Designing a minibinder against the immunity protein Imm1

An exposed β-strand offers backbone groups that water already satisfies, while the nonpolar side chains nearby have more to gain from burial. A binder must replace that water with well-placed hydrogen bonds and cover the greasy surface too. This is the problem posed by our target, the immunity protein Imm1 from Chitinophaga.

Target sequence: MKLSVDSWIENRNYSNDKDIKESDEAVTALQTLNGKNVTQLIVGDINGFMLIGGGPELFVVTQVVGEDKVFFNLINPGCVSDEEEITLVTGGQAGGFPKKKCVPLALAEQALTYYVKHGDRSPSLKWEE

Starting binder, 80 residues: MEFLPESVIFEKEGLNINVELRKDDDGELWAIIKTFKDGDIGMFAPPLSSIRIKIKEASLPDDVVEKLSDIGIEAYKKKQ

The two are predicted to dock like this:
Amino acid sequence: MKLSVDSWIENRNYSNDKDIKESDEAVTALQTLNGKNVTQLIVGDINGFMLIGGGPELFVVTQVVGEDKVFFNLINPGCVSDEEEITLVTGGQAGGFPKKKCVPLALAEQALTYYVKHGDRSPSLKWEE
Amino acid sequence: MEFLPESVIFEKEGLNINVELRKDDDGELWAIIKTFKDGDIGMFAPPLSSIRIKIKEASLPDDVVEKLSDIGIEAYKKKQ
Repeated sequence: MKLSVDSWIENRNYSNDKDIKESDEAVTALQTLNGKNVTQLIVGDINGFMLIGGGPELFVVTQVVGEDKVFFNLINPGCVSDEEEITLVTGGQAGGFPKKKCVPLALAEQALTYYVKHGDRSPSLKWEE
Repeated sequence: MEFLPESVIFEKEGLNINVELRKDDDGELWAIIKTFKDGDIGMFAPPLSSIRIKIKEASLPDDVVEKLSDIGIEAYKKKQ
């Protein structure tokens, strides 16, 4: 399974790519996301991937499935409204994300761990297409 | 692993431009040029246009990026 983490110098991304076998490697990399020069993690293979953006405290987590790009977004169970937005930096770009899609590190780690082990969304978490 | 630019982002002619390096299953190198509305984030918004161009080297020096961006913007304008 391939792991890719971005690394920005001004407007240029120098991503660090490696093959991983264990979820611990992915979780260690996730903890380096700082919302500044390290802002996006991608893990997966030819069948699909999980995309995590943001940091250091809040993240957007998306599973992308198949060639037709079906997107499943992790939902924060503590969110009561989908009208508010939080600014996160992902892929080196600042943007507004619905507060309900902005999750803390612990939930992002849980989703990432399950994805590396099983290649799918964690059934114990809430997802929205 | 060698550090190579995998993508470059910038504004040009009122558009957000993303130029990415990609390697296909046959080992061929491609530059992907995507144009976006101002304020859109590439992995989370559909591009206004997306084209790919085969390249020889796994690098995106400034002069190559400028040339590729002009091609990408022209492709976007033809779709209008």

The binder's first strand pairs with the target around N11 and N13, and its loop at positions 41 to 44 lies against target F49, L51, T90 and F97. All structures and effects here come from computation, not measurement. Each mutant is compared with the parent sequence, meaning the best design so far, and replacements always refer to the binder.

We begin with D62W, at a helix aspartate that forms a salt bridge with target R12. The mutant's predicted interaction loses strength against the parent sequence. Tryptophan only grazes R12, and its ring apparently cannot make up for the lost charge pair.

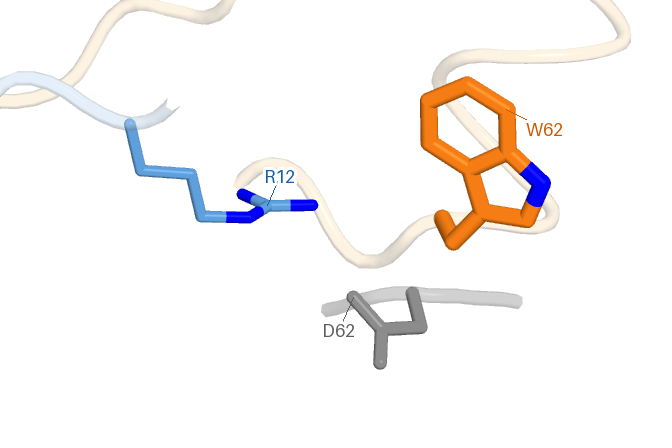
D62W beside target R12, with the old side chain gray, the new one orange and target residues blue. Dashes in these pictures mark polar contacts in a single prediction; the text counts only contacts that most of the models share.

V8D replaces a first-strand valine that rests against the same arginine. With V8D, the binder is predicted to hold the target far less firmly. The complex has no reliable modelled arrangement. Aspartate might seem a natural partner for arginine, but it is a poor strand former and may be costly to bury here.

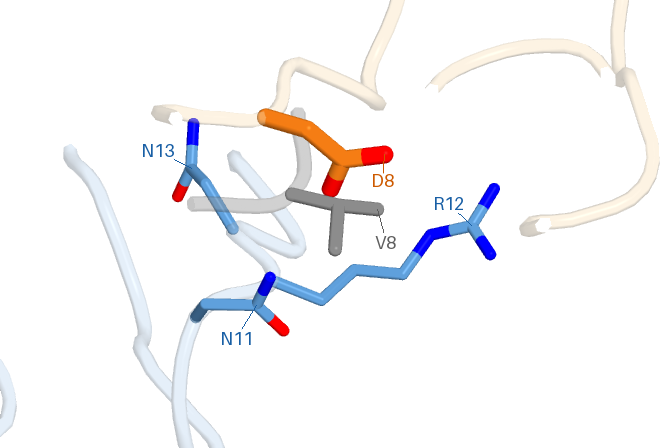
V8D with target N11, R12 and N13.

I9N alters an isoleucine that touches target W8, N11 and Q93 and hydrogen-bonds to N11 through its backbone. This binder is expected to roughly match the parent sequence, which we keep. Asparagine retains the backbone bonds and the packing on W8 and Q93, and adds a hydrogen bond to the target's G91 backbone. That gain may offset losses, including the bond from binder G42 to Q93.

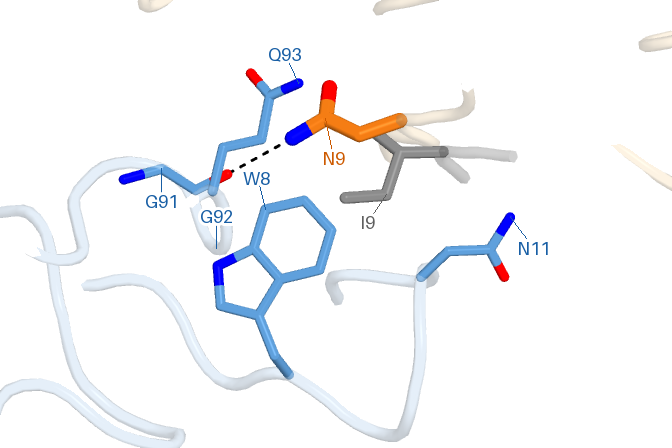
I9N with target W8, N11, G91 and Q93.

F44L changes a loop phenylalanine lying against target L51, V60, T90 and F97. The computed interaction keeps about the same strength, so F44 stays. Leucine still meets L51 and F97, and reaches T62 in place of V60 and T90. An aromatic ring thus seems dispensable.

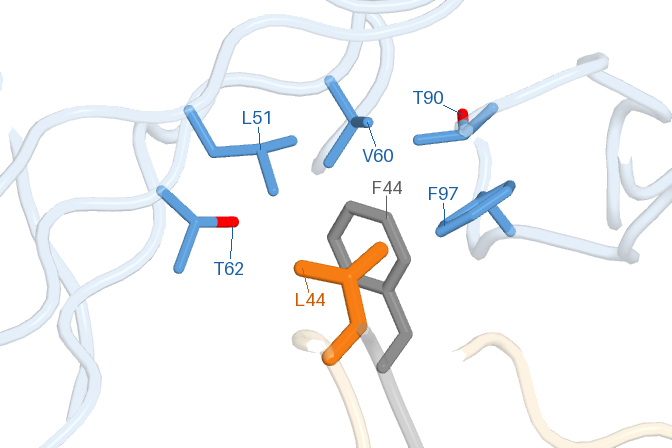
F44L with target L51, V60, T62, T90 and F97.

L60I concerns a loop residue whose backbone hydrogen-bonds to target R12. With L60I, the modelled binder holds on about as firmly, and the parent sequence stands. The bond survives, as is reasonable when one leucine-sized nonpolar side chain replaces another.

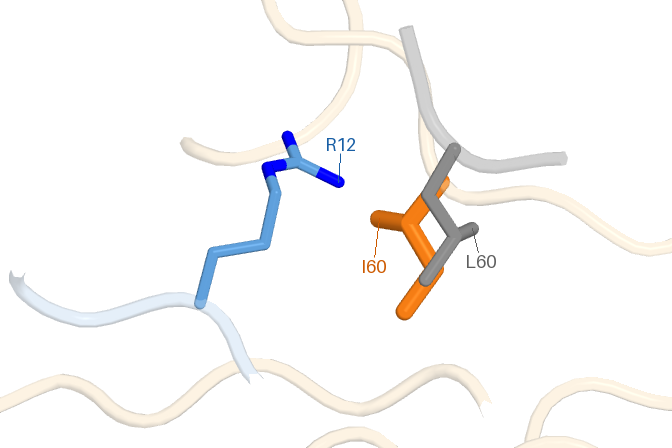
L60I near target R12.

V8L enlarges the valine that leans on target R12. The resulting binder is predicted to underperform the parent sequence. Leucine still touches R12, so the contacts offer no explanation. Valine's branching at the β-carbon, which favors strands, may be what both leucine and aspartate lack.

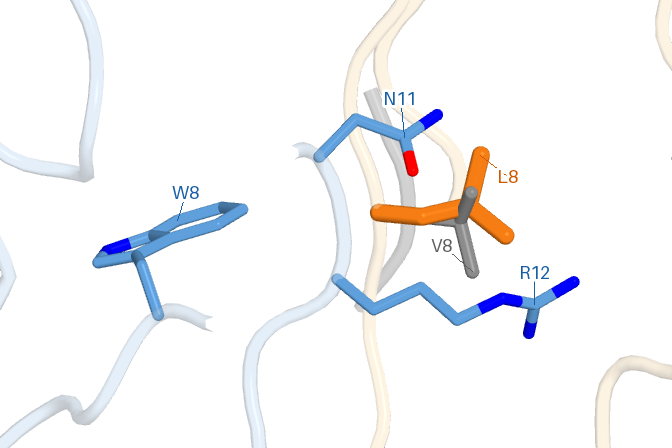
V8L with target W8, N11 and R12.

F44Y adds a hydroxyl to the ring that covers target L51, V60, T90 and F97. The predicted interaction gains strength, and this mutant becomes the parent sequence. Tyrosine keeps L51, T90 and F97 but leaves V60, with no new hydrogen bond to account for the gain. Perhaps the ring simply settles better.

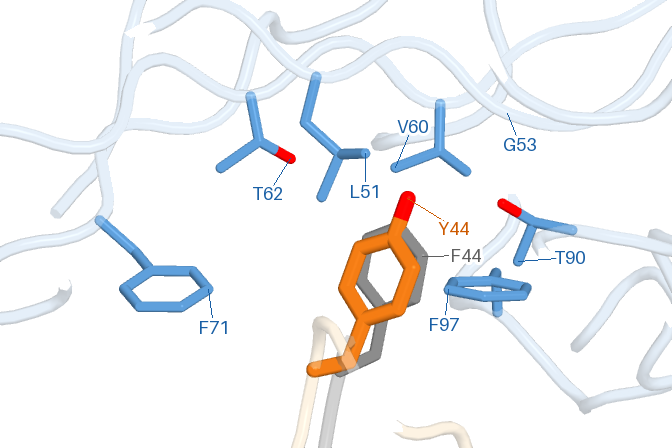
F44Y with target L51, V60, T90 and F97.

P5I replaces a first-strand proline that, in the current parent sequence, shares a backbone hydrogen bond with target S15. With P5I, the binder is expected to grip more firmly, and we carry it forward alongside F44Y. The S15 bond remains, while binder M1 now bonds to target K2, and binder F3 and L4 engage target D17. Proline lacks an amide hydrogen and disrupts strands, so isoleucine probably lets the pairing extend toward the binder's N-terminus.

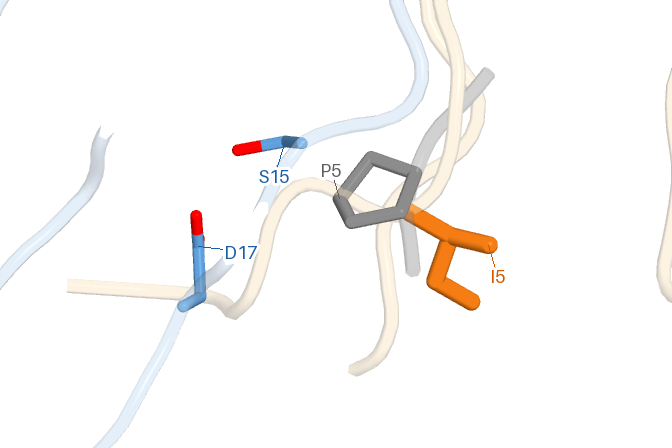
P5I with target S15 and D17.

I41G strips away a loop side chain that nestles against target T90, Q93 and F97. In the prediction, this binder falls far short of the parent sequence. Glycine makes only glancing contact with Q93, and the backbone bond from binder D40 to Q93 disappears. Lost nonpolar burial and a looser loop are both plausible causes.

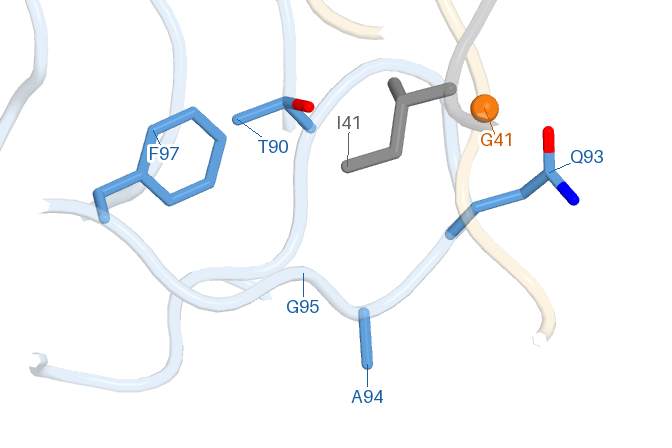
I41G with target T90, Q93 and F97.

I41T puts a smaller, polar, still β-branched residue against the same target T90, Q93 and F97. The computed interaction loses a great deal of strength. Threonine scarcely reaches Q93, the D40 bond again goes, and binder M43 leaves target F49. Since branching does not rescue the position, nonpolar bulk is the likelier requirement.

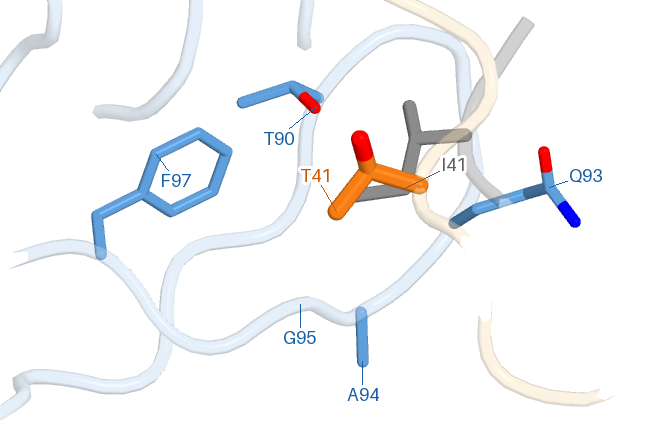
I41T with target T90, Q93 and F97.

V8E offers target R12 a longer acidic side chain in place of the valine touching it. With V8E, the predicted hold is far weaker. As with aspartate, no dependable complex emerges. A nearby positive charge evidently does not guarantee a useful salt bridge, and valine remains the best of the residues tried here.

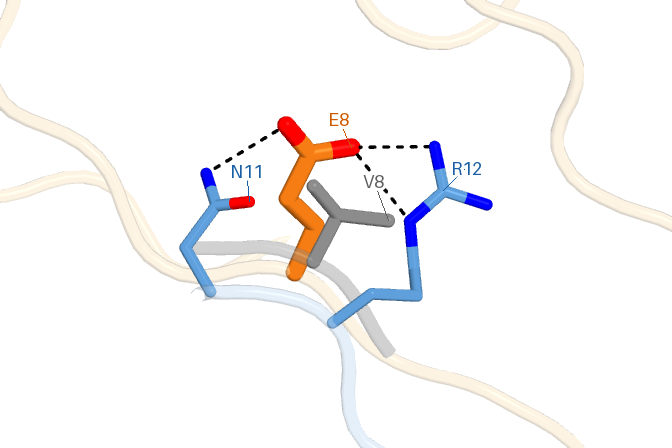
V8E with target N11 and R12.

A45L enlarges a loop alanine that has no consistent contact with the target. The binder with A45L is expected to do far worse than the parent sequence. Leucine finds no steady partner either, and although binder Y44 now reaches target V60, binder D40 and G42 lose their backbone bonds to Q93. The added bulk probably reshapes the loop.

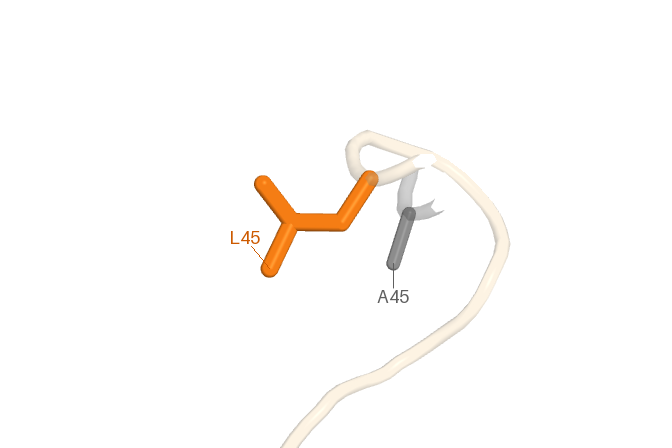
A45L, with no target residue close enough to be drawn.

P46N changes the neighboring proline, which also makes no lasting target contact. The modelled interaction is much weaker than that of the parent sequence. Binder Y44 gains a hydrogen bond to target T62, but the D40 and G42 bonds to Q93 vanish and binder I41 leaves target F97. Proline's rigidity likely holds this loop in its binding shape.

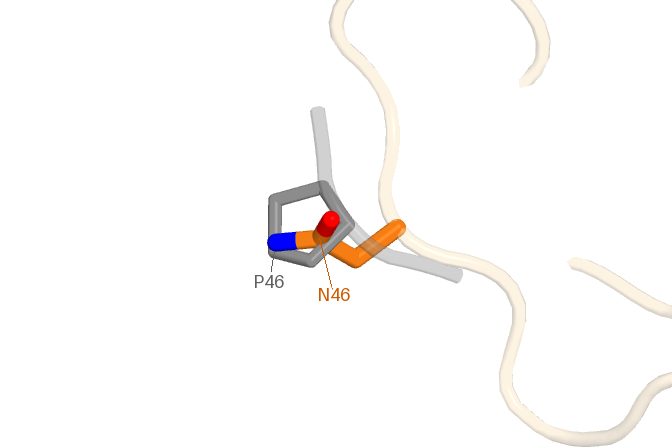
P46N, with no target residue near enough to show.

I9S shortens the strand isoleucine that contacts target W8, N11 and Q93. With I9S, the binder is predicted to hold far less firmly. The backbone bonds to N11 persist, but the side-chain packing is gone, as is the side-chain bond between binder S7 and target N13. Because asparagine was tolerated, serine's problem is probably its short reach more than its polarity.

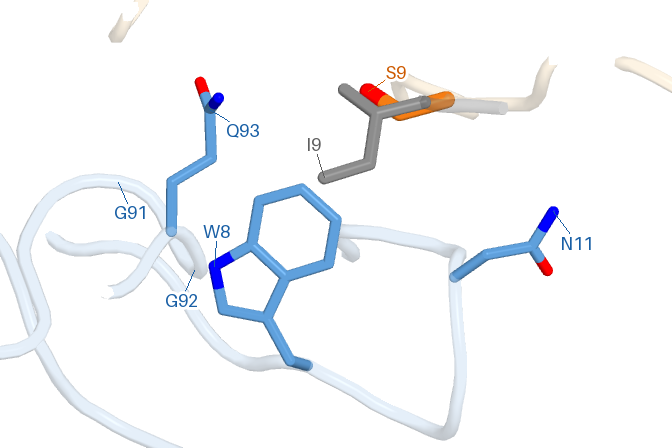
I9S with target W8, N11 and Q93.

I9L moves the branch point of that same side chain beside target W8, N11 and Q93. This binder is predicted to outbind the parent sequence and takes its place, retaining F44Y and P5I. Leucine keeps W8, Q93 and the backbone bonds to N11, while binder M43 gains contact with target I42. Its shape may fit slightly differently in a way that helps seat the nearby loop.

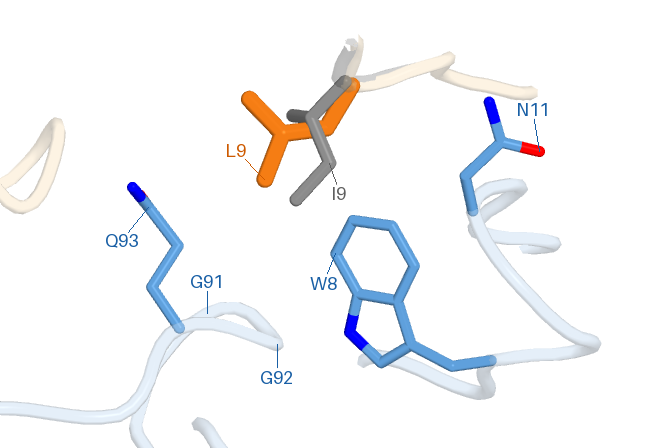
I9L with target W8, N11 and Q93.

L60E puts a charge on the residue whose backbone bonds to target R12. The predicted interaction weakens greatly. That bond is intact, so the contacts do not reveal why. Since isoleucine was tolerated, a nonpolar side chain may be needed here to support the binder's own fold.

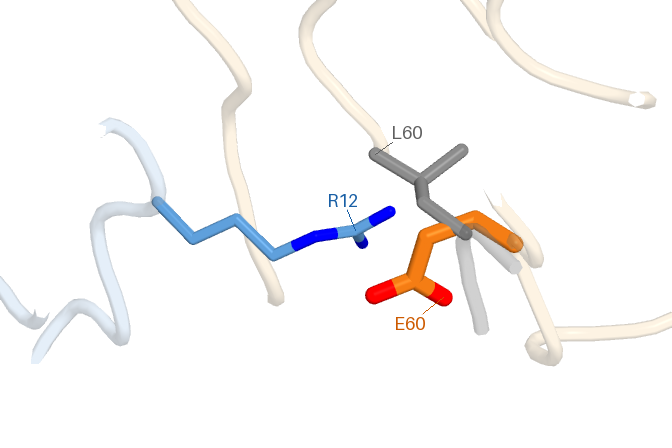
L60E near target R12.

L4M replaces a leucine that touches target S15 and bonds through its backbone to D17. With L4M, the computed grip is less firm. Both contacts remain, leaving the cause uncertain, though methionine's greater flexibility could make it costlier to fix in place.

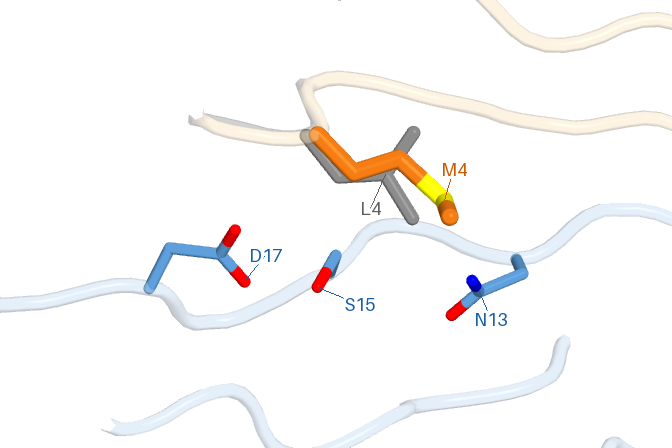
L4M with target N13, S15 and D17.

L9D introduces an acid where leucine meets target W8 and Q93. The mutant is expected to underperform the parent sequence by a wide margin. Aspartate keeps W8 and the N11 backbone bonds but loses Q93, and binder S7, D40 and I41 each give up contact too. Neutral asparagine, nearly the same shape, was tolerated in an earlier parent sequence, which points to the cost of burying a charge.

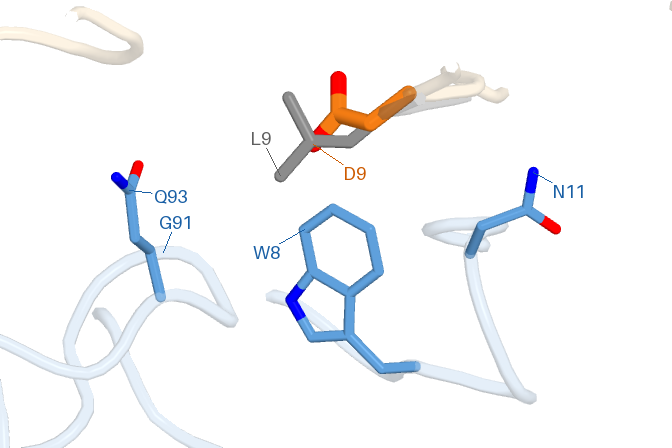
L9D with target W8, N11, G91 and Q93.

E6I replaces a strand glutamate that forms a salt bridge with target R12 and lies against Y14. The modelled interaction loses much of its strength. Isoleucine keeps Y14 but cannot pair with the arginine, and the backbone bond from binder I5 to target S15 is lost. The salt bridge probably helps pin the strands together.

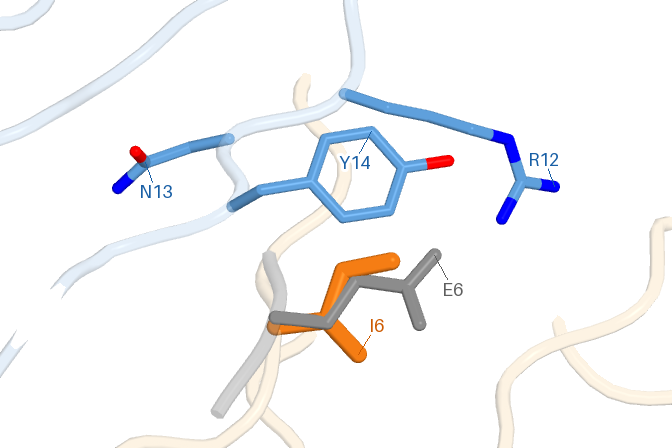
E6I with target R12, N13 and Y14.

The best design overall is P5I+I9L+F44Y. It is predicted to bind far better than the starting binder, with a confidently modelled interface.

Final sequence: MEFLIESVLFEKEGLNINVELRKDDDGELWAIIKTFKDGDIGMYAPPLSSIRIKIKEASLPDDVVEKLSDIGIEAYKKKQ

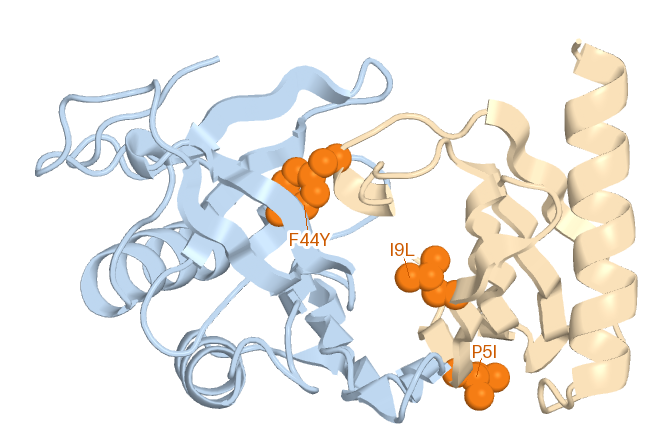
The whole final complex, with the target pale blue, the binder pale orange and the side chains that differ from the start as orange spheres.

The predictions favor a binder whose first strand pairs along target N11 to D17, with leucine at position 4, isoleucine over proline at 5, and valine at 8. Position 9 does best with leucine and seems to need an uncharged side chain long enough to meet target W8 and Q93. Target R12 is best served by the acids at binder positions 6 and 62, with a nonpolar residue at 60 supplying a backbone bond.

In the loop, the predictions favor isoleucine at 41 and tyrosine at 44 against target T90 and F97, with binder M43 covering target I42, F49 and L51. Binder A45 and P46 are worth keeping for their apparent role in shaping that loop. The changes to avoid are acids at 8, 9 or 60, small side chains at 9 or 41, and giving up either salt bridge to R12.